The starting design is a helical minibinder of 83 residues for which the model finds no dependable placement on its target, a stress-response A/B barrel domain-containing protein from leotiomyceta. Every structure and effect on binding described here is inferred by computation, not observed.

Target sequence: MTTTGVMHLVLFKLKDSLTEEQVKEFCDDMLALKSLCVHHETREPYIINSSGGRDNSPEGAQGGFTHGFVVEFSNEEQRDYYVFKDPAHQAFVKKNSPRFDDVRVLDYTKSVY

Starting binder: GESAEQILDRLLGRIYEMVDEGASYDDFAALLAQAERELAENAGDPDKVTNLKYIIFVLQIVLRHLREDGYVNRRILRAVLFF

In silico complex, binder last:
């Protein structure tokens, strides 16, 4: 029985120079990946859930990161395909990377401490 | 000429080699300057512009890590490249 649920957390430090429209476009692009990312063989979407938004933490401990997203996969294989192979994800990264000053990633398998 | 994909492969490959070799801040800064020149030379080709801007982003993050942390390695590079 395989371990379930891999969470992919991504923090973005968007450039201060972006317009509100550019920020919205980035966020829309990121959320659209749930629909656009399909498995190579099955051609079916494989992202379980995706959500995110602008930082609003009151502590000020966000380190300058402005936005956070969480992407859920059924297992490590689907997460690895997303990260390394998926052409929709690769296109997203290429298009939007000039809008970031930094990116931080943390992945975990649910309930593995 | 060189395609947009060939530009991307060439410059990413060079970045990987430089990380593996422990290249200096100045070495990466020179590659950044090269990428900026290639961007200016190819400004009329949207696919090349997209790929070169991505390369410039990667190099800027590598340079930040070198300045702030004193090193960059494959793990850090993967985080920048694959998110």
């Amino acid at each position: 029985m395989t371990t379930t649920g891999v969470m992919h957390l991504v923090l973005f430090k968007l450039k201060d120079s972006l317009t509100e429209e550019q920020v919205k476009e980035f966020c829309d692009d990121m959320l659209a990946l749930k629909s656009l990312c399909v498995h190579h063989e099955t051609r079916e979407p494989y992202i379980i859930n995706s959500s995110g938004g602008r930082d609003n933490s009151p502590e000020g401990a966000q380190g300058g990161f402005t936005h956070g997203f969480v992407v859920e996969f059924s297992n490590e294989e689907q997460r690895d395909y997303y990260v390394f192979k998926d052409p929709a994800h690769q296109a997203f990264v290429k298009k939007n990377s000039p809008r970031f000053d930094d990116v931080r990633v943390l992945d975990y398998t649910k309930s593995v401490y | 000429g060189e395609s947009a994909e060939q530009i991307l492969d060439r410059l990413l490959g060079r970045i990987y080699e430089m990380v593996d070799e422990g290249a200096s801040y100045d070495d990466f800064a020179a590659l950044l300057a090269q990428a900026e020149r290639e961007l200016a030379e190819n400004a009329g080709d949207p696919d090349k512009v997209t790929n070169l801007k991505y390369i410039i982003f990667v190099l800027q993050i590598v340079l930040r890590h070198l300045r702030e942390d004193g090193y960059v390695n494959r793990r850090i590079l993967r985080a920048v490249l694959f998110f």

The first design changes tyrosine 54 to histidine and arginine 64 to lysine, both in the binder's third helix and both without assignable contacts beforehand. The pair is expected to help, and this design becomes the baseline, on which variants are built until one scores above it. His54 lies against target Lys94 and hydrogen-bonds to Ser97, while Lys64 forms a salt bridge with target Asp102. These polar pairings may fix the helix in register, though their contributions cannot be separated.

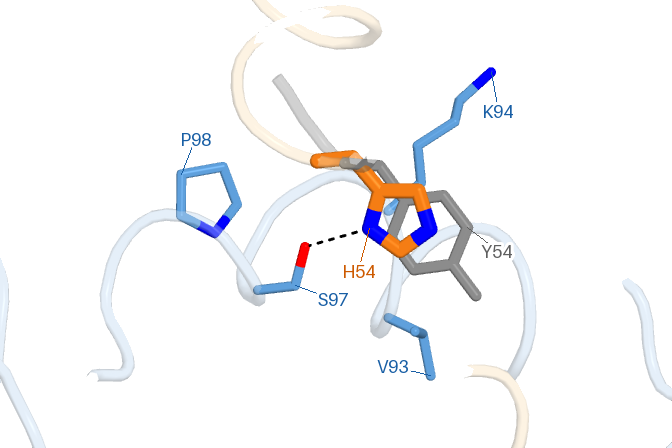
Tyrosine 54 (old side chain, gray) to histidine (new, orange), with target Val93, Lys94, Ser97 and Pro98 in blue. The close-ups each come from a single predicted structure, whose polar contacts are dashed; the text counts only contacts that most of the models share.

Glutamine 60 to leucine is combined with phenylalanine 82 to histidine. The glutamine grazes target Lys15, and the phenylalanine, in the fourth helix, rests on target Val83 and Phe84. The design scores far below the baseline. It has no reliable placement, so contacts cannot show which mutation is responsible.

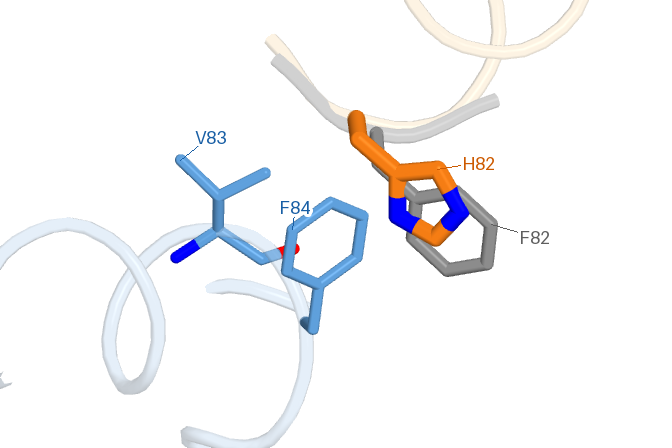
Phenylalanine 82 to histidine, beside target Val83 and Phe84.

Phenylalanine 83 to glutamate alters the binder's terminal loop residue, which nestles among target Phe12, Val93, Phe100 and Val103 and makes backbone hydrogen bonds to His8 and His89. The mutation is computed to be unfavorable. The binding mode becomes uncertain, probably because a carboxylate gives up water for little return in a nonpolar pocket.

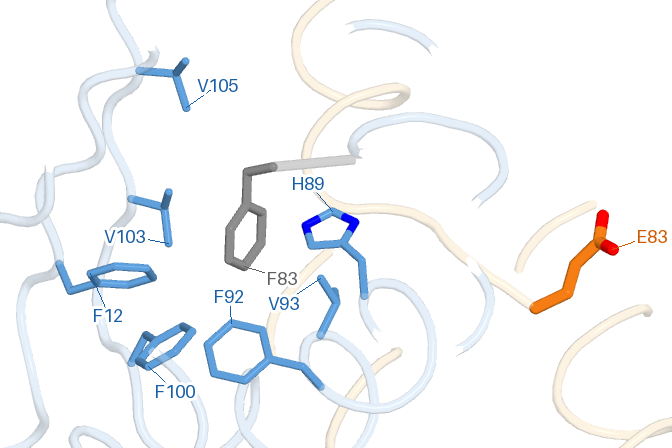
Phenylalanine 83 to glutamate, overlaid on the baseline pose among target Phe12, Val93, Phe100 and Val103.

Lysine 53 to glutamate reverses a charge in the third helix, where the lysine leans on target Pro98. Predicted binding is essentially unchanged, and the lysine is kept. Glutamate meets the same proline, suggesting that this contact depends little on charge.

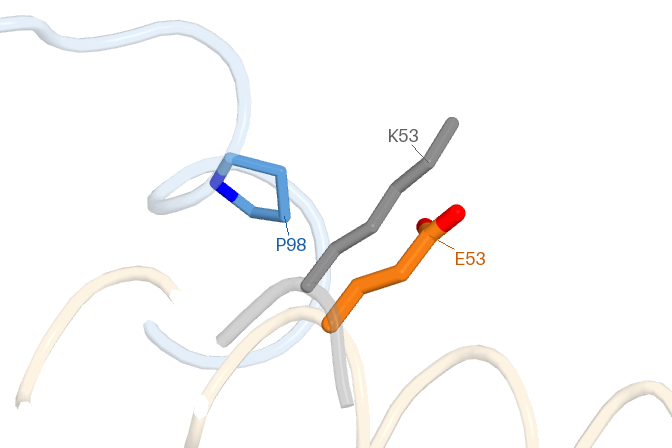
Lysine 53 to glutamate, next to target Pro98.

Another design joins lysine 53 to leucine, at that proline contact, with phenylalanine 57 to histidine, one turn along, where the ring covers target Ser97 and Phe100. By the model, it is much less likely to bind, and no clear docking emerges. Since position 53 has tolerated one substitution, suspicion falls on the smaller, more polar ring at 57.

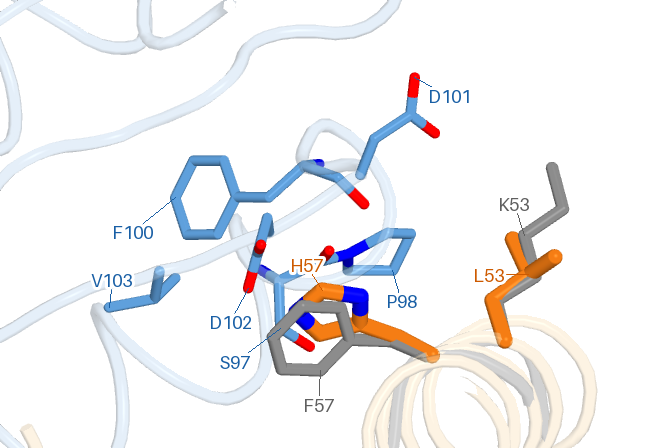
Phenylalanine 57 to histidine and lysine 53 to leucine, overlaid on the baseline pose near target Ser97, Pro98 and Phe100.

Phenylalanine 57 to isoleucine changes the contact with target Ser97 and Phe100 on its own. This is predicted to destabilize the complex greatly, leaving its geometry unresolved. Hydrophobicity alone seems insufficient: a branched aliphatic group lacks the reach and flat face of a phenyl ring.

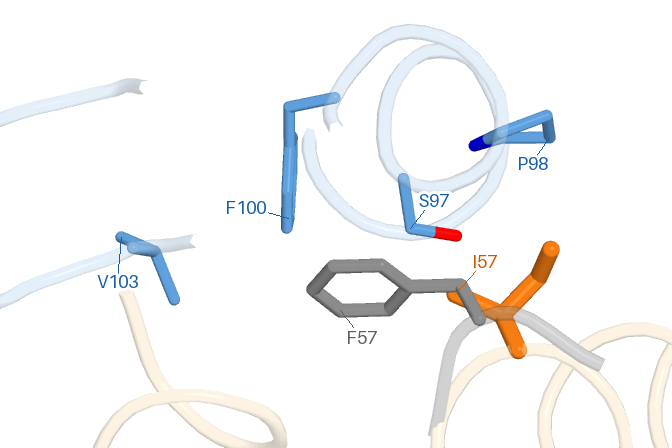
Phenylalanine 57 to isoleucine, with target Ser97, Pro98, Phe100 and Val103.

Threonine 50 to tyrosine comes with phenylalanine 83 to threonine. The former position, in the third helix, touches target Lys94, and the latter occupies the nonpolar pocket. Together they are expected to hurt severely, and the binder has no assured position. Threonine probably underfills the pocket, although added bulk at 50 may also contribute.

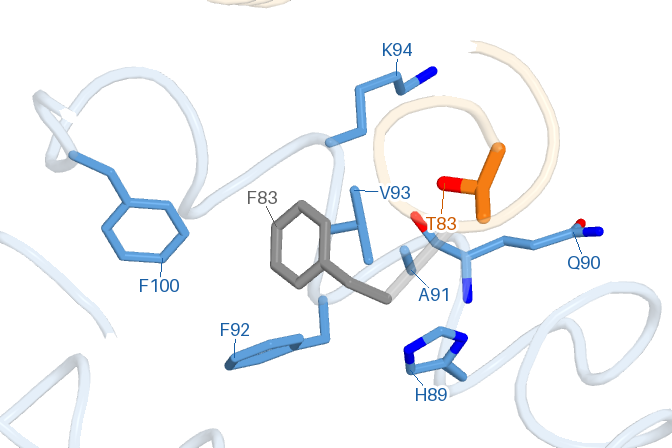
Phenylalanine 83 to threonine, overlaid on the baseline pose near target His89, Phe92, Val93 and Phe100.

Lysine 53 to leucine is next paired with phenylalanine 57 to tyrosine, at the contacts with target Pro98, Ser97 and Phe100. The result scores far below the baseline and cannot be placed with confidence. Leucine's part is unknown, but all three replacements at 57 are consistent with a site that prefers an unsubstituted phenyl ring.

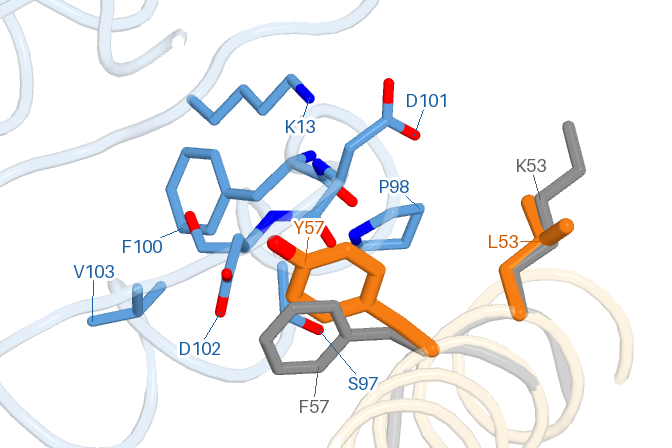
Phenylalanine 57 to tyrosine and lysine 53 to leucine, overlaid on the baseline pose by target Ser97, Pro98, Phe100 and Val103.

Asparagine 51 to arginine replaces a third-helix residue hydrogen-bonded to target Lys94, while phenylalanine 82 to tyrosine adds a hydroxyl to the ring on target Val83 and Phe84. The combination is computed to be highly unfavorable and yields no trustworthy arrangement. Repulsion between arginine and the target lysine is plausible, but the hydroxyl could share the blame.

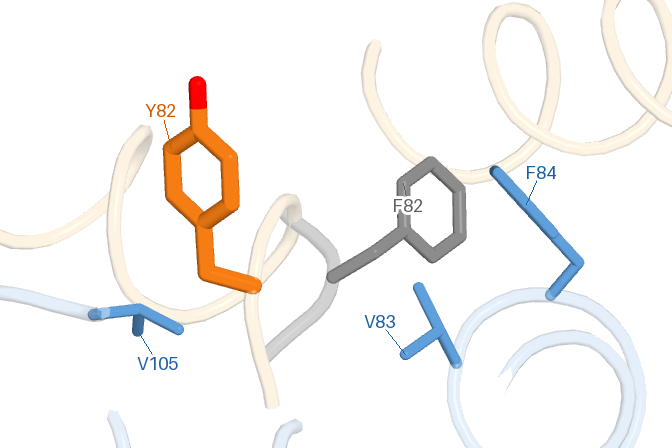
Phenylalanine 82 to tyrosine, with target Val83, Phe84 and Val105.

In the fourth helix, arginine 78 to aspartate accompanies phenylalanine 82 to histidine. Both original residues contact target Phe84, and the ring also meets Val83. The design scores about level with the baseline and is not carried forward. Asp78 makes no lasting contact, but His82 keeps both neighbors and hydrogen-bonds to the backbone of target Val83. Histidine can apparently serve here, which casts suspicion on leucine 60 in the second design.

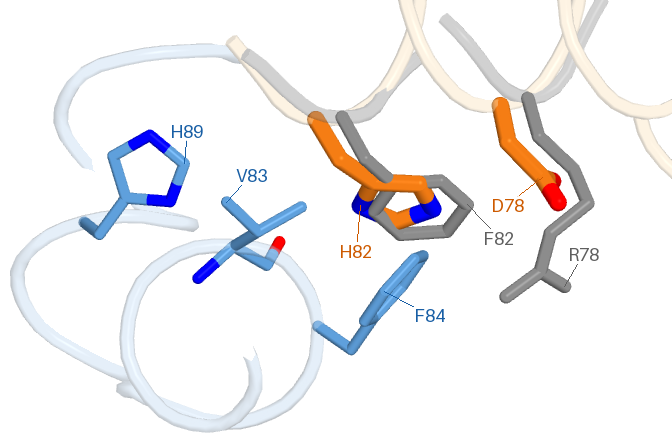
Phenylalanine 82 to histidine and arginine 78 to aspartate, near target Val83, Phe84 and His89.

Isoleucine 61 to glutamine and lysine 64 to histidine both face an acidic target strand, where the isoleucine brushes Asp101 and Asp102 and the lysine pairs with Asp102. These mutations are predicted to destabilize the complex strongly. No definite binding mode survives, perhaps because a mostly neutral histidine cannot sustain the salt bridge.

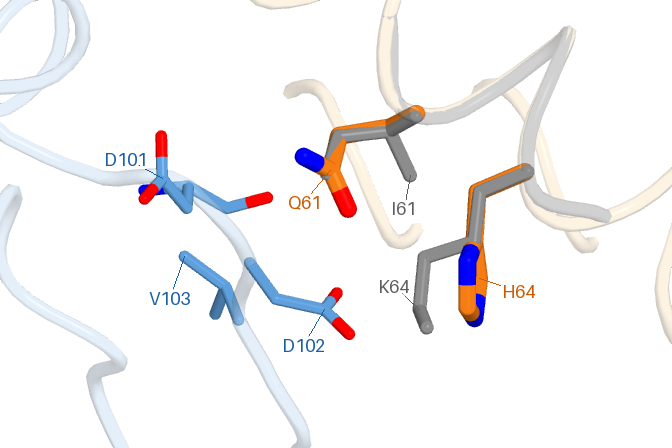
Isoleucine 61 to glutamine and lysine 64 to histidine, overlaid on the baseline pose beside target Asp101, Asp102 and Val103.

Isoleucine 61 to methionine changes only the third-helix residue that skims those two aspartates. It is expected to help greatly, and the design becomes the baseline. Met61 settles against target Asp102, probably because its longer, unbranched chain spans a gap that isoleucine leaves open.

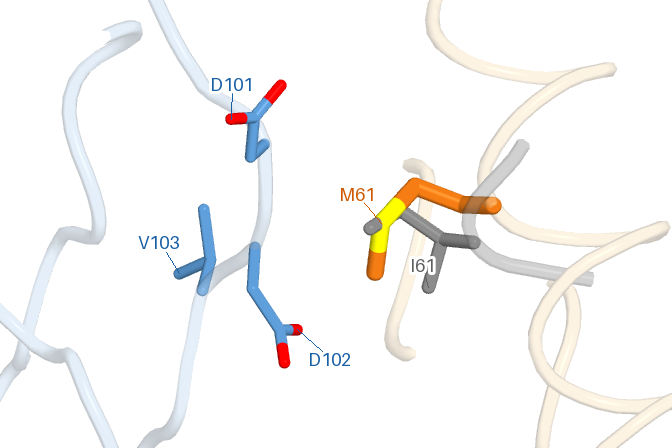
Isoleucine 61 to methionine, with target Asp101, Asp102 and Val103.

On this background, asparagine 51 to arginine is combined with lysine 64 to histidine. The asparagine hydrogen-bonds to target Lys94, and Lys64 now only lightly touches target Asp101 and Asp102. The model finds this design far less likely to bind and gives it no firm placement. Charge may explain this, since the pair adds a cation beside a lysine and removes one beside two aspartates.

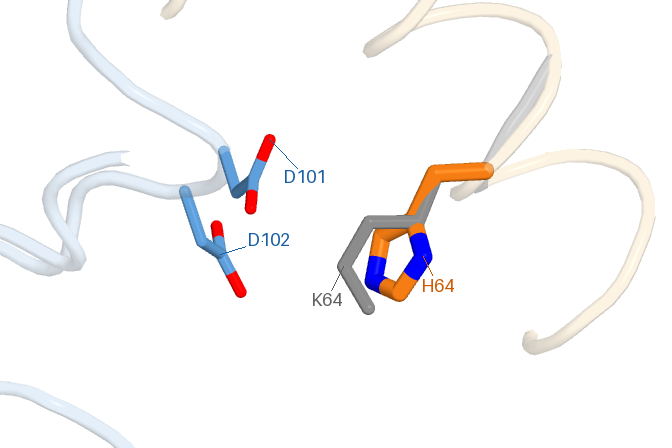
Lysine 64 to histidine, overlaid on the baseline pose near target Asp101 and Asp102.

Histidine 54 to tyrosine restores the starting residue beside target Lys94 and Ser97, while arginine 78 to aspartate alters a contact with target Phe84. The design scores below the baseline. Tyr54 touches both neighbors but lacks the hydrogen bond, and Asp78 has no steady partner. The missing bond is the likelier cause, since Asp78 is tolerated in an earlier pairing.

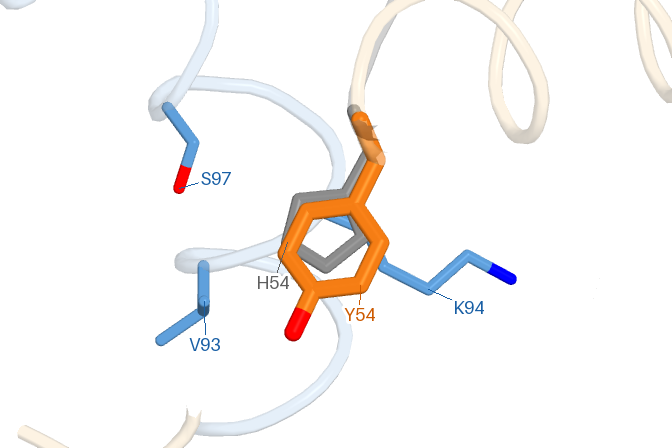
Histidine 54 to tyrosine, with target Val93, Lys94 and Ser97.

Leucine 81 to tryptophan enlarges a fourth-helix residue that scarcely reaches target Val93. The mutation is computed to be very unfavorable. Tryptophan's contact is just as marginal, and binder Phe83 even gains a backbone hydrogen bond to target His89, so the contacts leave the result unexplained.

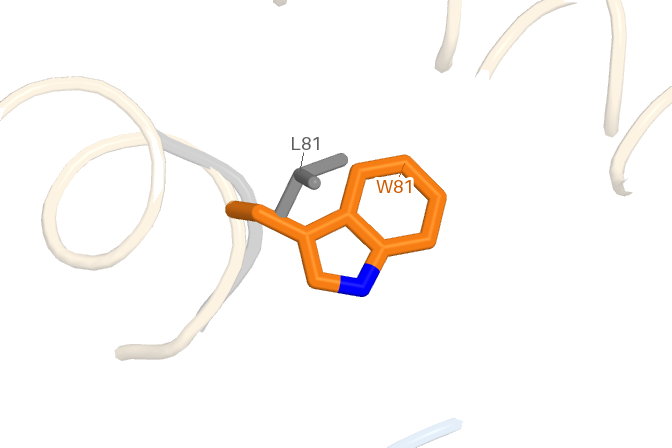
Leucine 81 to tryptophan, with no target residue near enough to draw.

Histidine 54 to glutamate and lysine 64 to asparagine change the partner of target Lys94 and Ser97 and the cation near target Asp101 and Asp102. The pair is expected to hurt badly, and the binder's position becomes indeterminate. It may disturb polar pairing at two points along the helix at once.

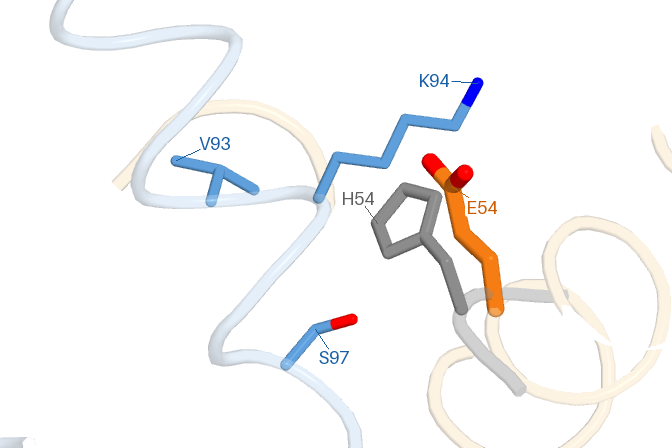
Histidine 54 to glutamate, beside target Val93, Lys94 and Ser97.

Asparagine 51 to aspartate puts a charge on the residue hydrogen-bonded to target Lys94, and leucine 81 to alanine trims the one grazing target Val93. This design is predicted to stabilize the complex and becomes the baseline. Asp51 lies against the lysine in a salt bridge, while Ala81 remains peripheral. Elsewhere, binder Phe57 and Val80 gain contact with target Val103, and Met61 with target Asp101. Charge pairing and closer seating may both contribute, but neither mutation is tested alone.

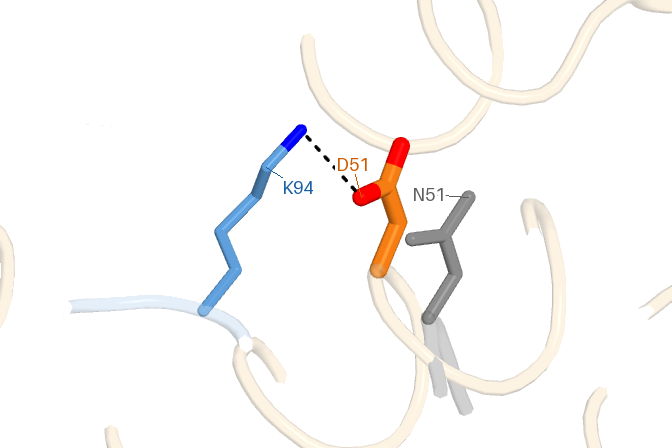
Asparagine 51 to aspartate, next to target Lys94.

This design, carrying Asp51, His54, Met61, Lys64 and Ala81, is the best of the series and scores far above the start, with a confidently predicted interface.

Final binder: GESAEQILDRLLGRIYEMVDEGASYDDFAALLAQAERELAENAGDPDKVTDLKHIIFVLQMVLKHLREDGYVNRRILRAVAFF

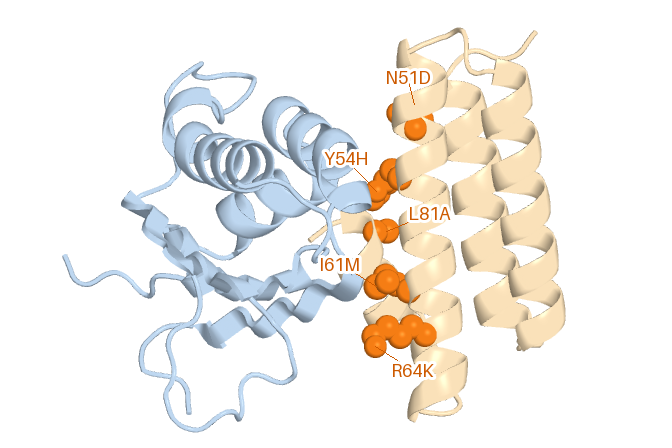
The final complex, with the target pale blue, the binder pale orange and side chains that differ from the start as orange spheres.

For this target, the predictions favor two phenylalanine anchors. Binder Phe83 fills the pocket lined by target Val10, Phe12, Val93, Ser97, Phe100 and Val103, with backbone hydrogen bonds to His8 and His89, and binder Phe57 covers target Ser97, Phe100 and Val103. Around them, the preferred binder has a long, flexible methionine at 61 and, on the evidence of paired mutations, an acid at 51 for target Lys94, a histidine at 54 for target Ser97 and a lysine at 64 for target Asp102. Binder position 53 accepts either charge, and 82 can present phenylalanine or, in one pairing, histidine to target Phe84. The predictions argue against replacing either anchor, against tryptophan's bulk at 81, and against combinations that put a positive charge at 51 or remove the one at 64.